# Nanobody variants against RNA-free ribonuclease P

The target is RNA-free ribonuclease P from *Thermococcus kodakarensis*.

Target sequence: MKFVLDTSIFVNPEVRKNFGDNPTEAMKTFLSYAEKLFGKVEFYMPPGIYREVMHFVDSEELRPAIELYIIKKPPNVHELKIPAFVVYELIEDIRRRIDKGLRVAEKAVRESVLDTDNVDNIIQKLRRNYRRALREGIVDSKEDFELILLAMELDATIVSADVGILTWAQKMGIKWVDSSVFREVLEGLVEKLEGKNL

Starting nanobody, numbered sequentially along the chain: EVQLVESGGGLVQPGGSLRLSCAASGFTFLQLGLIGWVRRAPGKGEELVAYVLTNLDFTDYADSVKGRFTISADISKNTAYLQMNSLRVEDTAVYYCAKSKGYKKRSFDHWGQGTLVTVSS

In silico complex, binder last:
């Protein structure tokens, strides 16, 4: 049984509160479950996600347990195969961003005709809006995509609260669990392992 | 809107078999959830007879049905199944499919209409 962890269970205040009052306490609580589940359940992070979490978890005391119970693993991007549907979605997303950028440019042209003394400000607004249009998409970062690819490689369940990641997981047929119930799931797994049943 | 629709109930002789189905809509089994079968017999309370976590291959059974009943989830069909073998008269009940957001120890938040299973000569 395998999970791929996003940062949210440790650092997002709305999600982290299920595990602790700060990232270090949340990690400590998580590690208490991971210790009990050792050998039955595996927990993974891509290196970028792992690095981000370690910026917030300020405890040398916890580091040996983190290294033991959280497996830092990059996706095998040279061997991994993705469905052709993924490529179609990326192409459509790029086309939508290009179209949005063109509409931003068209708006700037119309504004410049109406306010010829303000062209420099209109150009600065155009540059800002154009960059935003080209940067917005289905996958916002390399780290988000690495999370998705790792989960696909391992046939693992993603643990996240990020709507973008979970939407992408659903489109690709990747399993997930809502971060808000993840502690409850861990509790249930521990109870099953300890021989407590229905 | 979340909906659960049971099917497959009926009349069967002792030692017979039935397969119950629970077709889900309004959510996907790709999202981790708990699907359980709960039965109510006349004059008795609720019994959770089996549950499955939709995407983890994790199942459990009440002692009363262990070895006779098998629960499964099919992600592609968004459907859970209860295979009931070696049926006994005491298995006679209305069987409800139920969903929880998390693990089985939470209250179920969505229920089907139920399907009657009658085991009698």
């Amino acid at each position: 049984m395998k999970f791929v962890l996003d940062t949210s269970i440790f650092v997002n205040p709305e999600v982290r509160k299920n595990f602790g009052d700060n990232p270090t306490e949340a990690m400590k609580t998580f590690l208490s479950y991971a210790e009990k589940l050792f050998g039955k359940v595996e927990f993974y992070m891509p290196p970028g996600i792992y690095r981000e979490v370690m910026h917030f978890v300020d405890s040398e005391e916890l580091r040996p347990a983190i290294e033991l119970y959280i497996i830092k693993k990059p996706p095998n991007v040279h061997e991994l195969k993705i469905p052709a549907f993924v490529v179609y979605e990326l192409i459509e997303d790029i086309r939508r961003r290009i179209d949005k950028g063109l509409r931003v440019a068209e708006k700037a042209v119309r504004e410049s005709v109406l306010d010829t003394d303000n062209v420099d400000n209109i150009i600065q607004k155009l540059r800002r809006n154009y960059r935003r249009a080209l940067r917005e998409g289905i996958v916002d970062s390399k780290e988000d995509f690495e999370l998705i690819l790792l989960a696909m490689e391992l046939d693992a369940t993603i643990v996240s609260a990020d709507v973008g990641i979970l939407t992408w997981a659903q489109k690709m047929g990747i399993k997930w669990v809502d971060s808000s119930v993840f502690r409850e799931v861990l509790e249930g797994l521990v109870e099953k392992l300890e021989g407590k049943n229905l | 809107e979340v909906q659960l629709v049971e099917s497959g109930g009926g009349l069967v002789q002792p030692g017979g078999s039935l397969r119950l189905s629970c077709a889900a809509s309004g959510f996907t089994f790709l999202q981790l959830g708990l699907i359980g079968w709960v039965r109510r017999a006349p004059g008795k309370g609720e019994e959770l007879v089996a549950y499955v976590l939709t995407n983890l291959d994790f199942t459990d059974y009440a002692d009363s049905v262990k070895g006779r009943f098998t629960i499964s989830a099919d992600i592609s069909k968004n459907t859970a199944y209860l295979q009931m073998n070696s049926l006994r008269v005491e298995d006679t009940a209305v069987y409800y499919c139920a969903k929880s957001k998390g693990y089985k120890k939470r209250s179920f938040d969505h229920w089907g209409q139920g399907t009657l299973v009658t085991v009698s000569s």

All structures and binding effects here come from computation, not measurement.

## Y51W

The binder's Y51, in CDR2, rests against target L198. Would Y51W make a stronger or a weaker candidate?

Weaker, the prediction suggests, so the starting design remains the template. W51 contacts target K192 instead, and binder D60 loses its salt bridge to that lysine. The larger ring may crowd this corner.

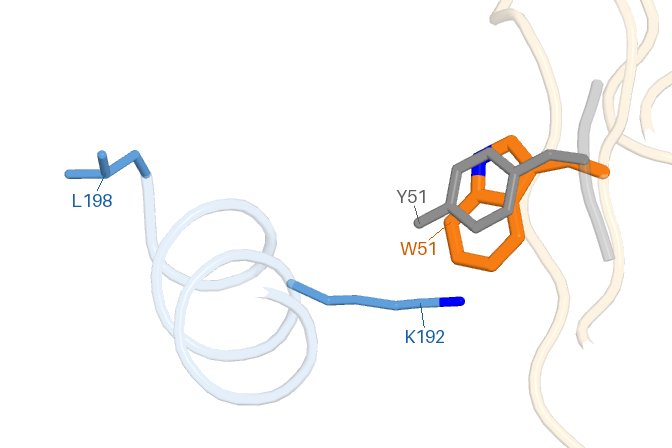
Y51W beside target K192 and L198, with the old side chain gray, the new one orange and target residues blue. Here and below, any dashes link polar atoms that lie close in one sampled model; a bond that most other predictions lack is treated as absent in the text.

## L32Y and N55D

Binder L32 (CDR1) and N55 (CDR2) both hydrogen-bond to the backbone of target W176. L32 also touches target V177 and V185, and N55 touches target K175. Could L32Y with N55D weaken the interaction?

Yes, predicted binding is far weaker. The candidate cannot be placed reliably on the target, so contacts offer no explanation and neither mutation can be singled out.

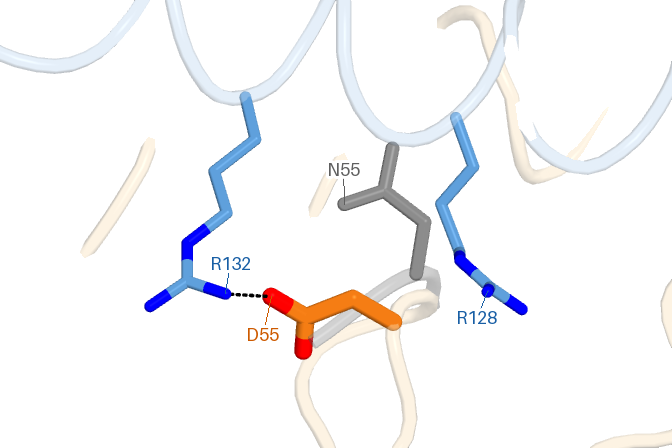
N55D with target R128 and R132, the template overlaid on the candidate's pose.

## Y103F

In CDR3, binder Y103 lies against target E184 and G188. Is the Y103F variant a weaker or stronger partner?

Slightly stronger, by prediction, and it becomes the template. F103 contacts target E184 and V185, and its backbone hydrogen-bonds to E184. That backbone bond may matter more than the ring itself.

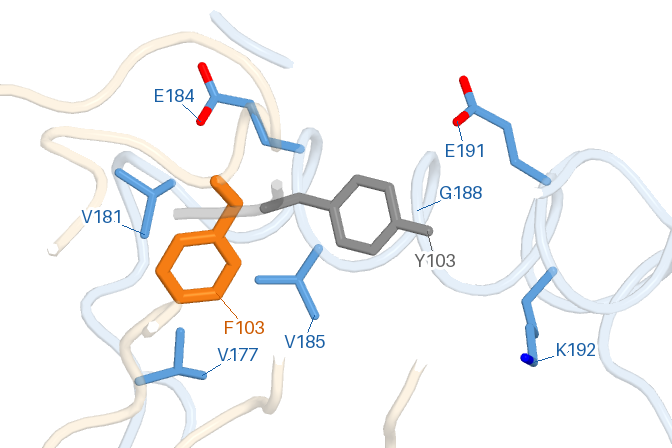
Y103F among target residues including E184, V185 and G188.

## L30Q and F103Y

Binder L30, in CDR1, touches target G173, K175 and W176, pairing backbones with W176. Binder F103 meets target E184 and V185. Suppose someone swaps in L30Q and F103Y. Is that an upgrade?

No, a predicted downgrade. Q30 adds hydrogen bonds to the target backbone at A169, Q170 and I174 but leaves K175, while Y103 loses the backbone bond to target E184. Either mutation may contribute; new hydrogen bonds do not always repay the cost of taking a polar group out of water.

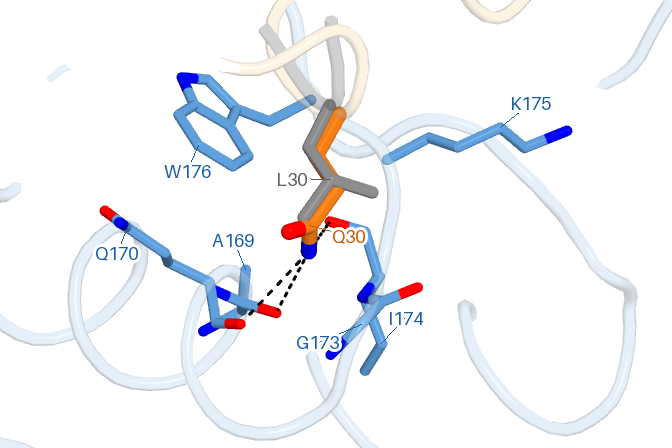
L30Q with target A169, Q170 and G173 through W176.

## K105I

Binder K105, in CDR3, only grazes target E191, N197 and L198. Would K105I bind more strongly or more weakly?

Neither; it is modelled as about equivalent, and the template keeps K105. I105 settles against target L198, but binder D60 loses that contact, and binder L30 and I75 leave target K175. The gains and losses may cancel.

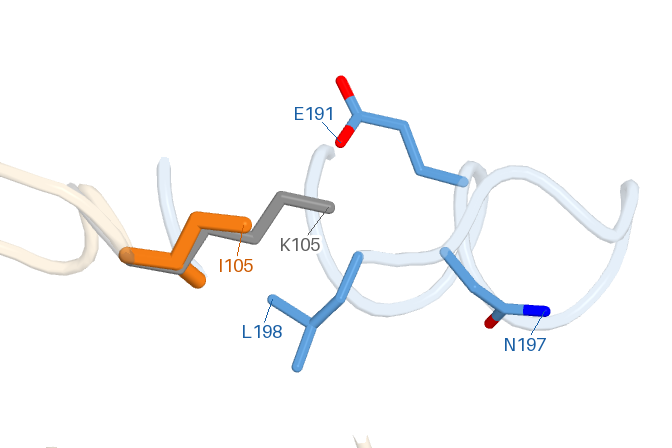
K105I near target E191, N197 and L198.

## L32V

Binder L32 pairs backbones with target W176 and lays its side chain on target V177 and V185. Could L32V weaken the interaction?

Yes, and the predicted loss is large. V32 keeps the backbone pairing and target V177 but no longer reaches V185. Binder N55 also loses its bond to target W176, and binder F58 leaves target M1. Leucine's length probably fills a hydrophobic space that helps seat CDR2 as well.

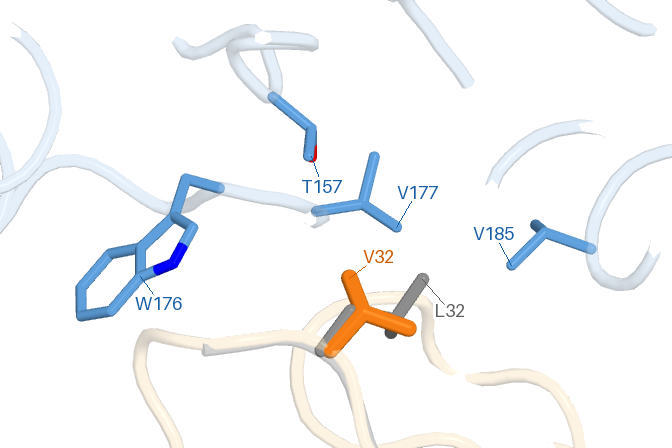
L32V with target T157, W176, V177 and V185.

## R106Y

Binder R106, in CDR3, just brushes target L198. Is the R106Y variant a weaker or stronger partner?

Apparently neither, as computed, so R106 stays. Y106 finds no lasting contact, and binder L48, Y51 and D60 all release target L198. This suggests that packing on the target's last residue is worth little.

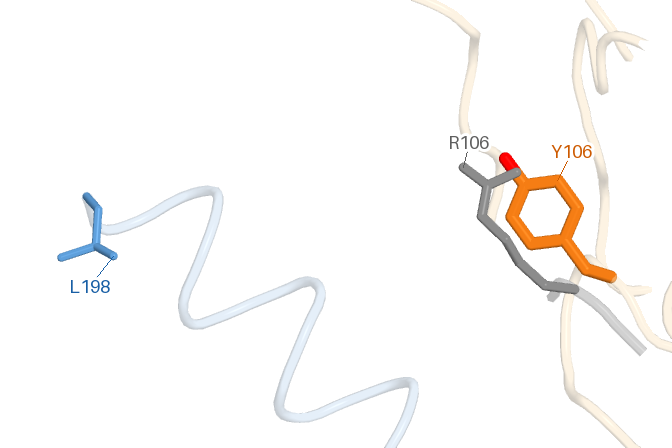
R106Y near target L198.

## L34I and K101L

In the template, neither binder L34 (CDR1) nor K101 (CDR3) keeps steady contact with the target. Suppose L34I and K101L go in together. Is that an upgrade?

Yes, a slight predicted upgrade, and both join Y103F in the template. I34 still has no steady contact, and L101 only skims target V181. The contacts do not explain the gain or show which mutation supplies it.

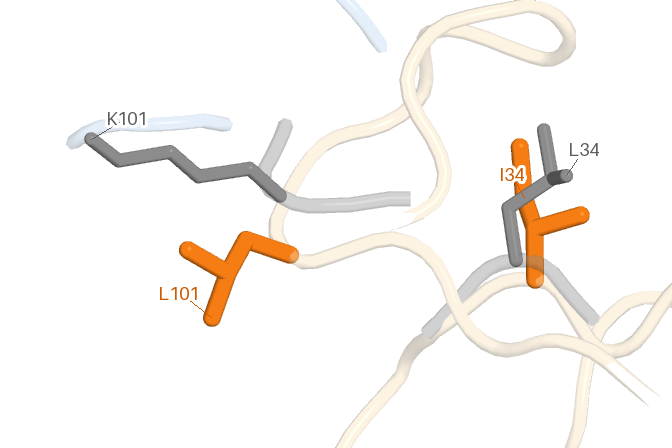
K101L and L34I, with no target residue close enough to draw.

## K105S and R106Y

Binder K105 now rests on target L198, which binder R106 touches lightly. Would K105S with R106Y make a stronger or a weaker candidate?

Neither; predicted binding is about level, and the template stands. S105 has no lasting contact, while Y106 takes over at target L198. One contact seems simply to replace the other.

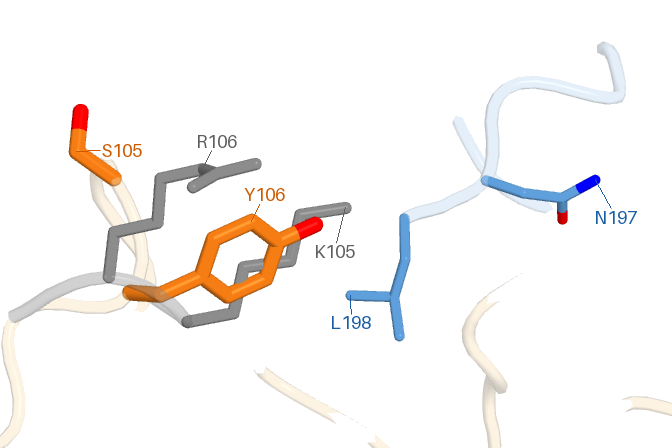
R106Y and K105S near target N197 and L198.

## Q31W and K104Y

Binder Q31, in CDR1, lies against target W176, and binder K104, in CDR3, grazes target E184. Could Q31W with K104Y weaken the interaction?

Yes, it is expected to weaken it greatly. No dependable binding arrangement emerges. Added aromatic bulk could be hard to accommodate, but there are no reliable contacts to show which mutation matters.

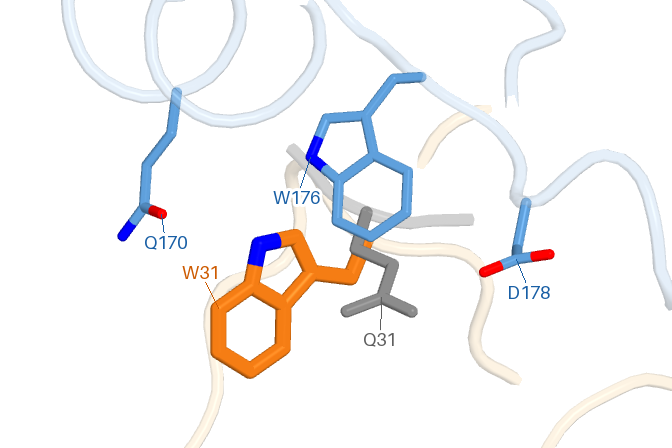
Q31W with target Q170, W176 and D178.

## F103Y

Binder F103 currently covers target E184, V185 and G188. Does F103Y, on its own, give a weaker or stronger partner?

Apparently neither, in the prediction, and F103 stays. Y103 keeps those contacts and this time makes the backbone hydrogen bond to target E184. With that bond present, the hydroxyl seems to matter little.

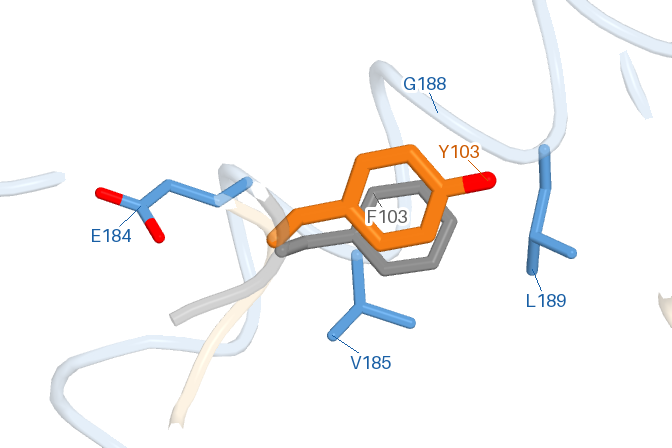
F103Y with target E184, V185, G188 and L189.

## N55W

Binder N55 touches target K175 and hydrogen-bonds to the backbone of target W176. Suppose someone swaps in N55W. Is that an upgrade?

No, a computed downgrade. W55 spreads over target T157, K175 and V177, but the hydrogen bond disappears and binder L56 leaves target F3. A small polar side chain probably suits this stretch of target backbone better than a broad ring.

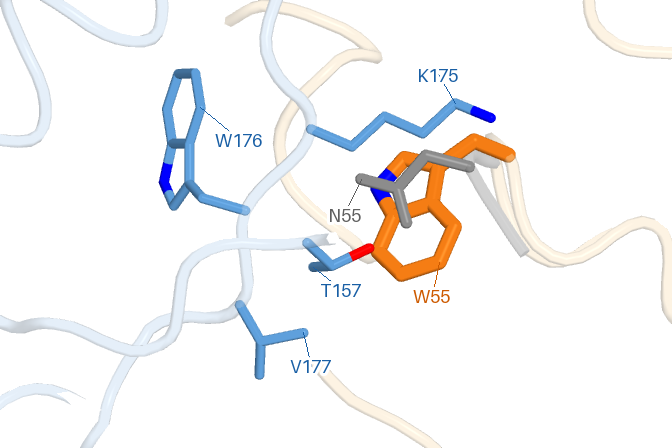
N55W with target T157, K175, W176 and V177.

## F103G

Binder F103 sits on the target helix at E184, V185 and G188. Would F103G, which removes the side chain, make a stronger or a weaker candidate?

Neither; it is predicted to be roughly equivalent, and the template is unchanged. G103 gives up the packing but hydrogen-bonds to target E184 through its backbone. The main chain therefore appears to do the useful work here.

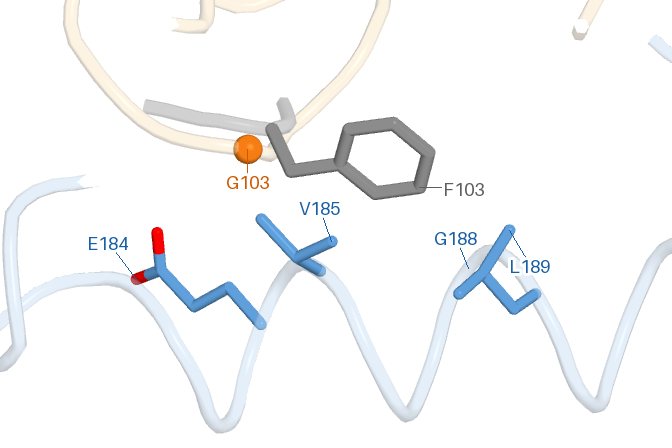
F103G with target E184, V185, G188 and L189.

## L56V

Binder L56, in CDR2, nestles against target M1 and F3. Could L56V weaken the interaction?

Unlikely; modelled binding stays similar, and L56 is retained. V56 still reaches both residues, although contacts shift elsewhere. This patch seems to accept a shorter hydrophobic side chain.

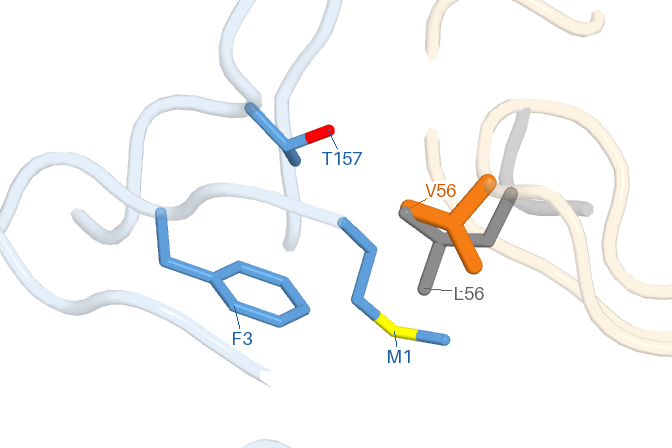
L56V with target M1, F3 and T157.

## F58V

Binder F58, also in CDR2, contacts target M1, L189 and K192. Is the F58V variant a weaker or stronger partner?

Stronger, according to the prediction, and F58V enters the template. V58 touches only target M1, while binder F103 now reaches target L189. Removing the ring may let the neighboring loops settle more comfortably, even though position 58 itself touches less.

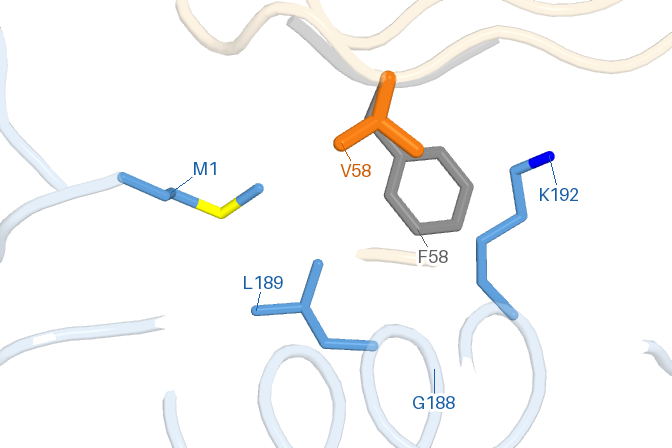
F58V with target M1, G188, L189 and K192.

## N55W alongside V58

With valine at 58, binder N55 still touches target K175 and bonds to the backbone of target W176. Suppose N55W goes into this template. Is that an upgrade?

No, a large predicted downgrade. W55 again trades the hydrogen bond for packing across target T157, K175 and V177. This time the binder shifts, its L56 leaving target M1 and its T59 losing a backbone bond to target K192. The ring seems to fit only at its neighbors' expense.

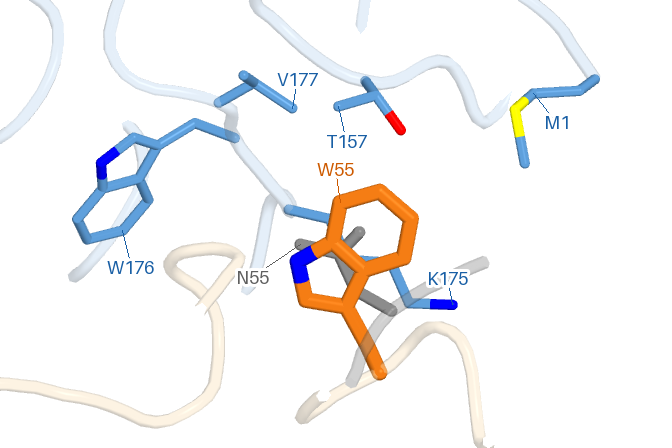
N55W with target M1, T157 and K175 through V177.

## G102Y

Binder G102, in CDR3, makes only glancing contact with target V181, E184 and V185. Would G102Y make a stronger or a weaker candidate?

Weaker, as modelled, so G102 stays. Y102 presses on target V181 and E184, but binder F103 loses both its packing and its backbone bond to E184. A side chain here probably displaces the adjacent backbone.

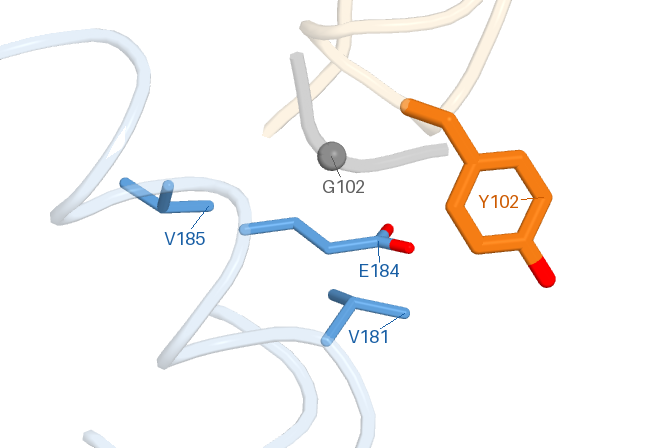
G102Y with target V181, E184 and V185.

## G102P

The same binder glycine, skimming target V181, E184 and V185, allows backbone angles that proline forbids. Could G102P weaken the interaction?

Yes, predicted binding falls, and the template keeps glycine. P102 contacts target V181 and V185, yet binder F103 again loses its hold on target E184. Since tyrosine and proline share this effect, the loop likely needs glycine's small size or flexibility.

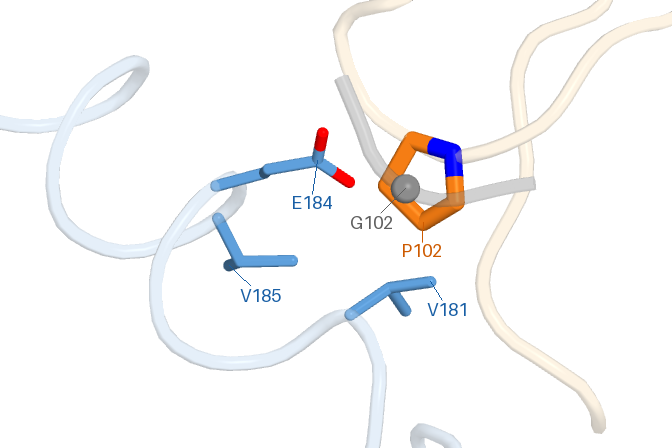
G102P with target V181, E184 and V185.

## L34I, F58V, K101L and Y103F together

The best design of the series carries these four mutations. It is predicted to bind far better than the start, and its interface is modelled with confidence.

Final sequence: EVQLVESGGGLVQPGGSLRLSCAASGFTFLQLGIIGWVRRAPGKGEELVAYVLTNLDVTDYADSVKGRFTISADISKNTAYLQMNSLRVEDTAVYYCAKSLGFKKRSFDHWGQGTLVTVSS

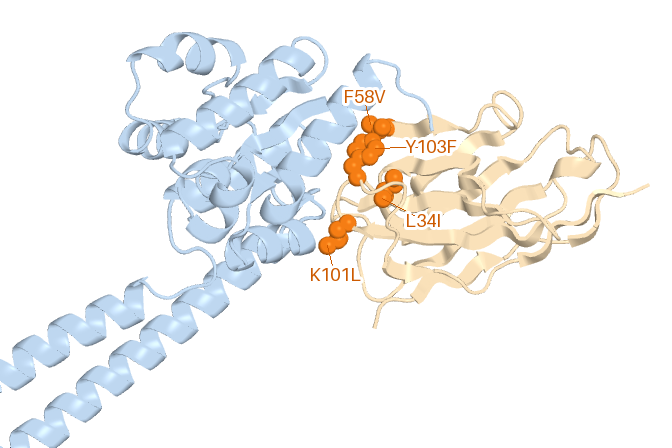
The whole final complex, with the target pale blue, the binder pale orange and the side chains that differ from the start as orange spheres.

The predictions favor a binder anchored on the target strand from K175 to V177. Binder L30 and L32 pair backbones with target W176, while binder T28 and Q31 pack against it. Position 32 is best served by leucine, long enough to reach target V185, and position 55 by asparagine, which bonds to the strand's backbone. Near target M1 and F3, modest hydrophobic side chains are favored: leucine or valine at binder 56, and valine over phenylalanine at 58.

Along the target helix, the predictions favor glycine at binder 102 and a backbone hydrogen bond from binder 103 to target E184. The side chain at 103 matters much less, and binder 105 and 106, near the target's tail, tolerate the changes tried.

They disfavor shortening binder L32 to valine, placing tryptophan at 51 or 55, and replacing G102 with tyrosine or proline. The pairs L32Y with N55D, Q31W with K104Y, and L30Q with F103Y are also best avoided, though each loss belongs to the pair as tested.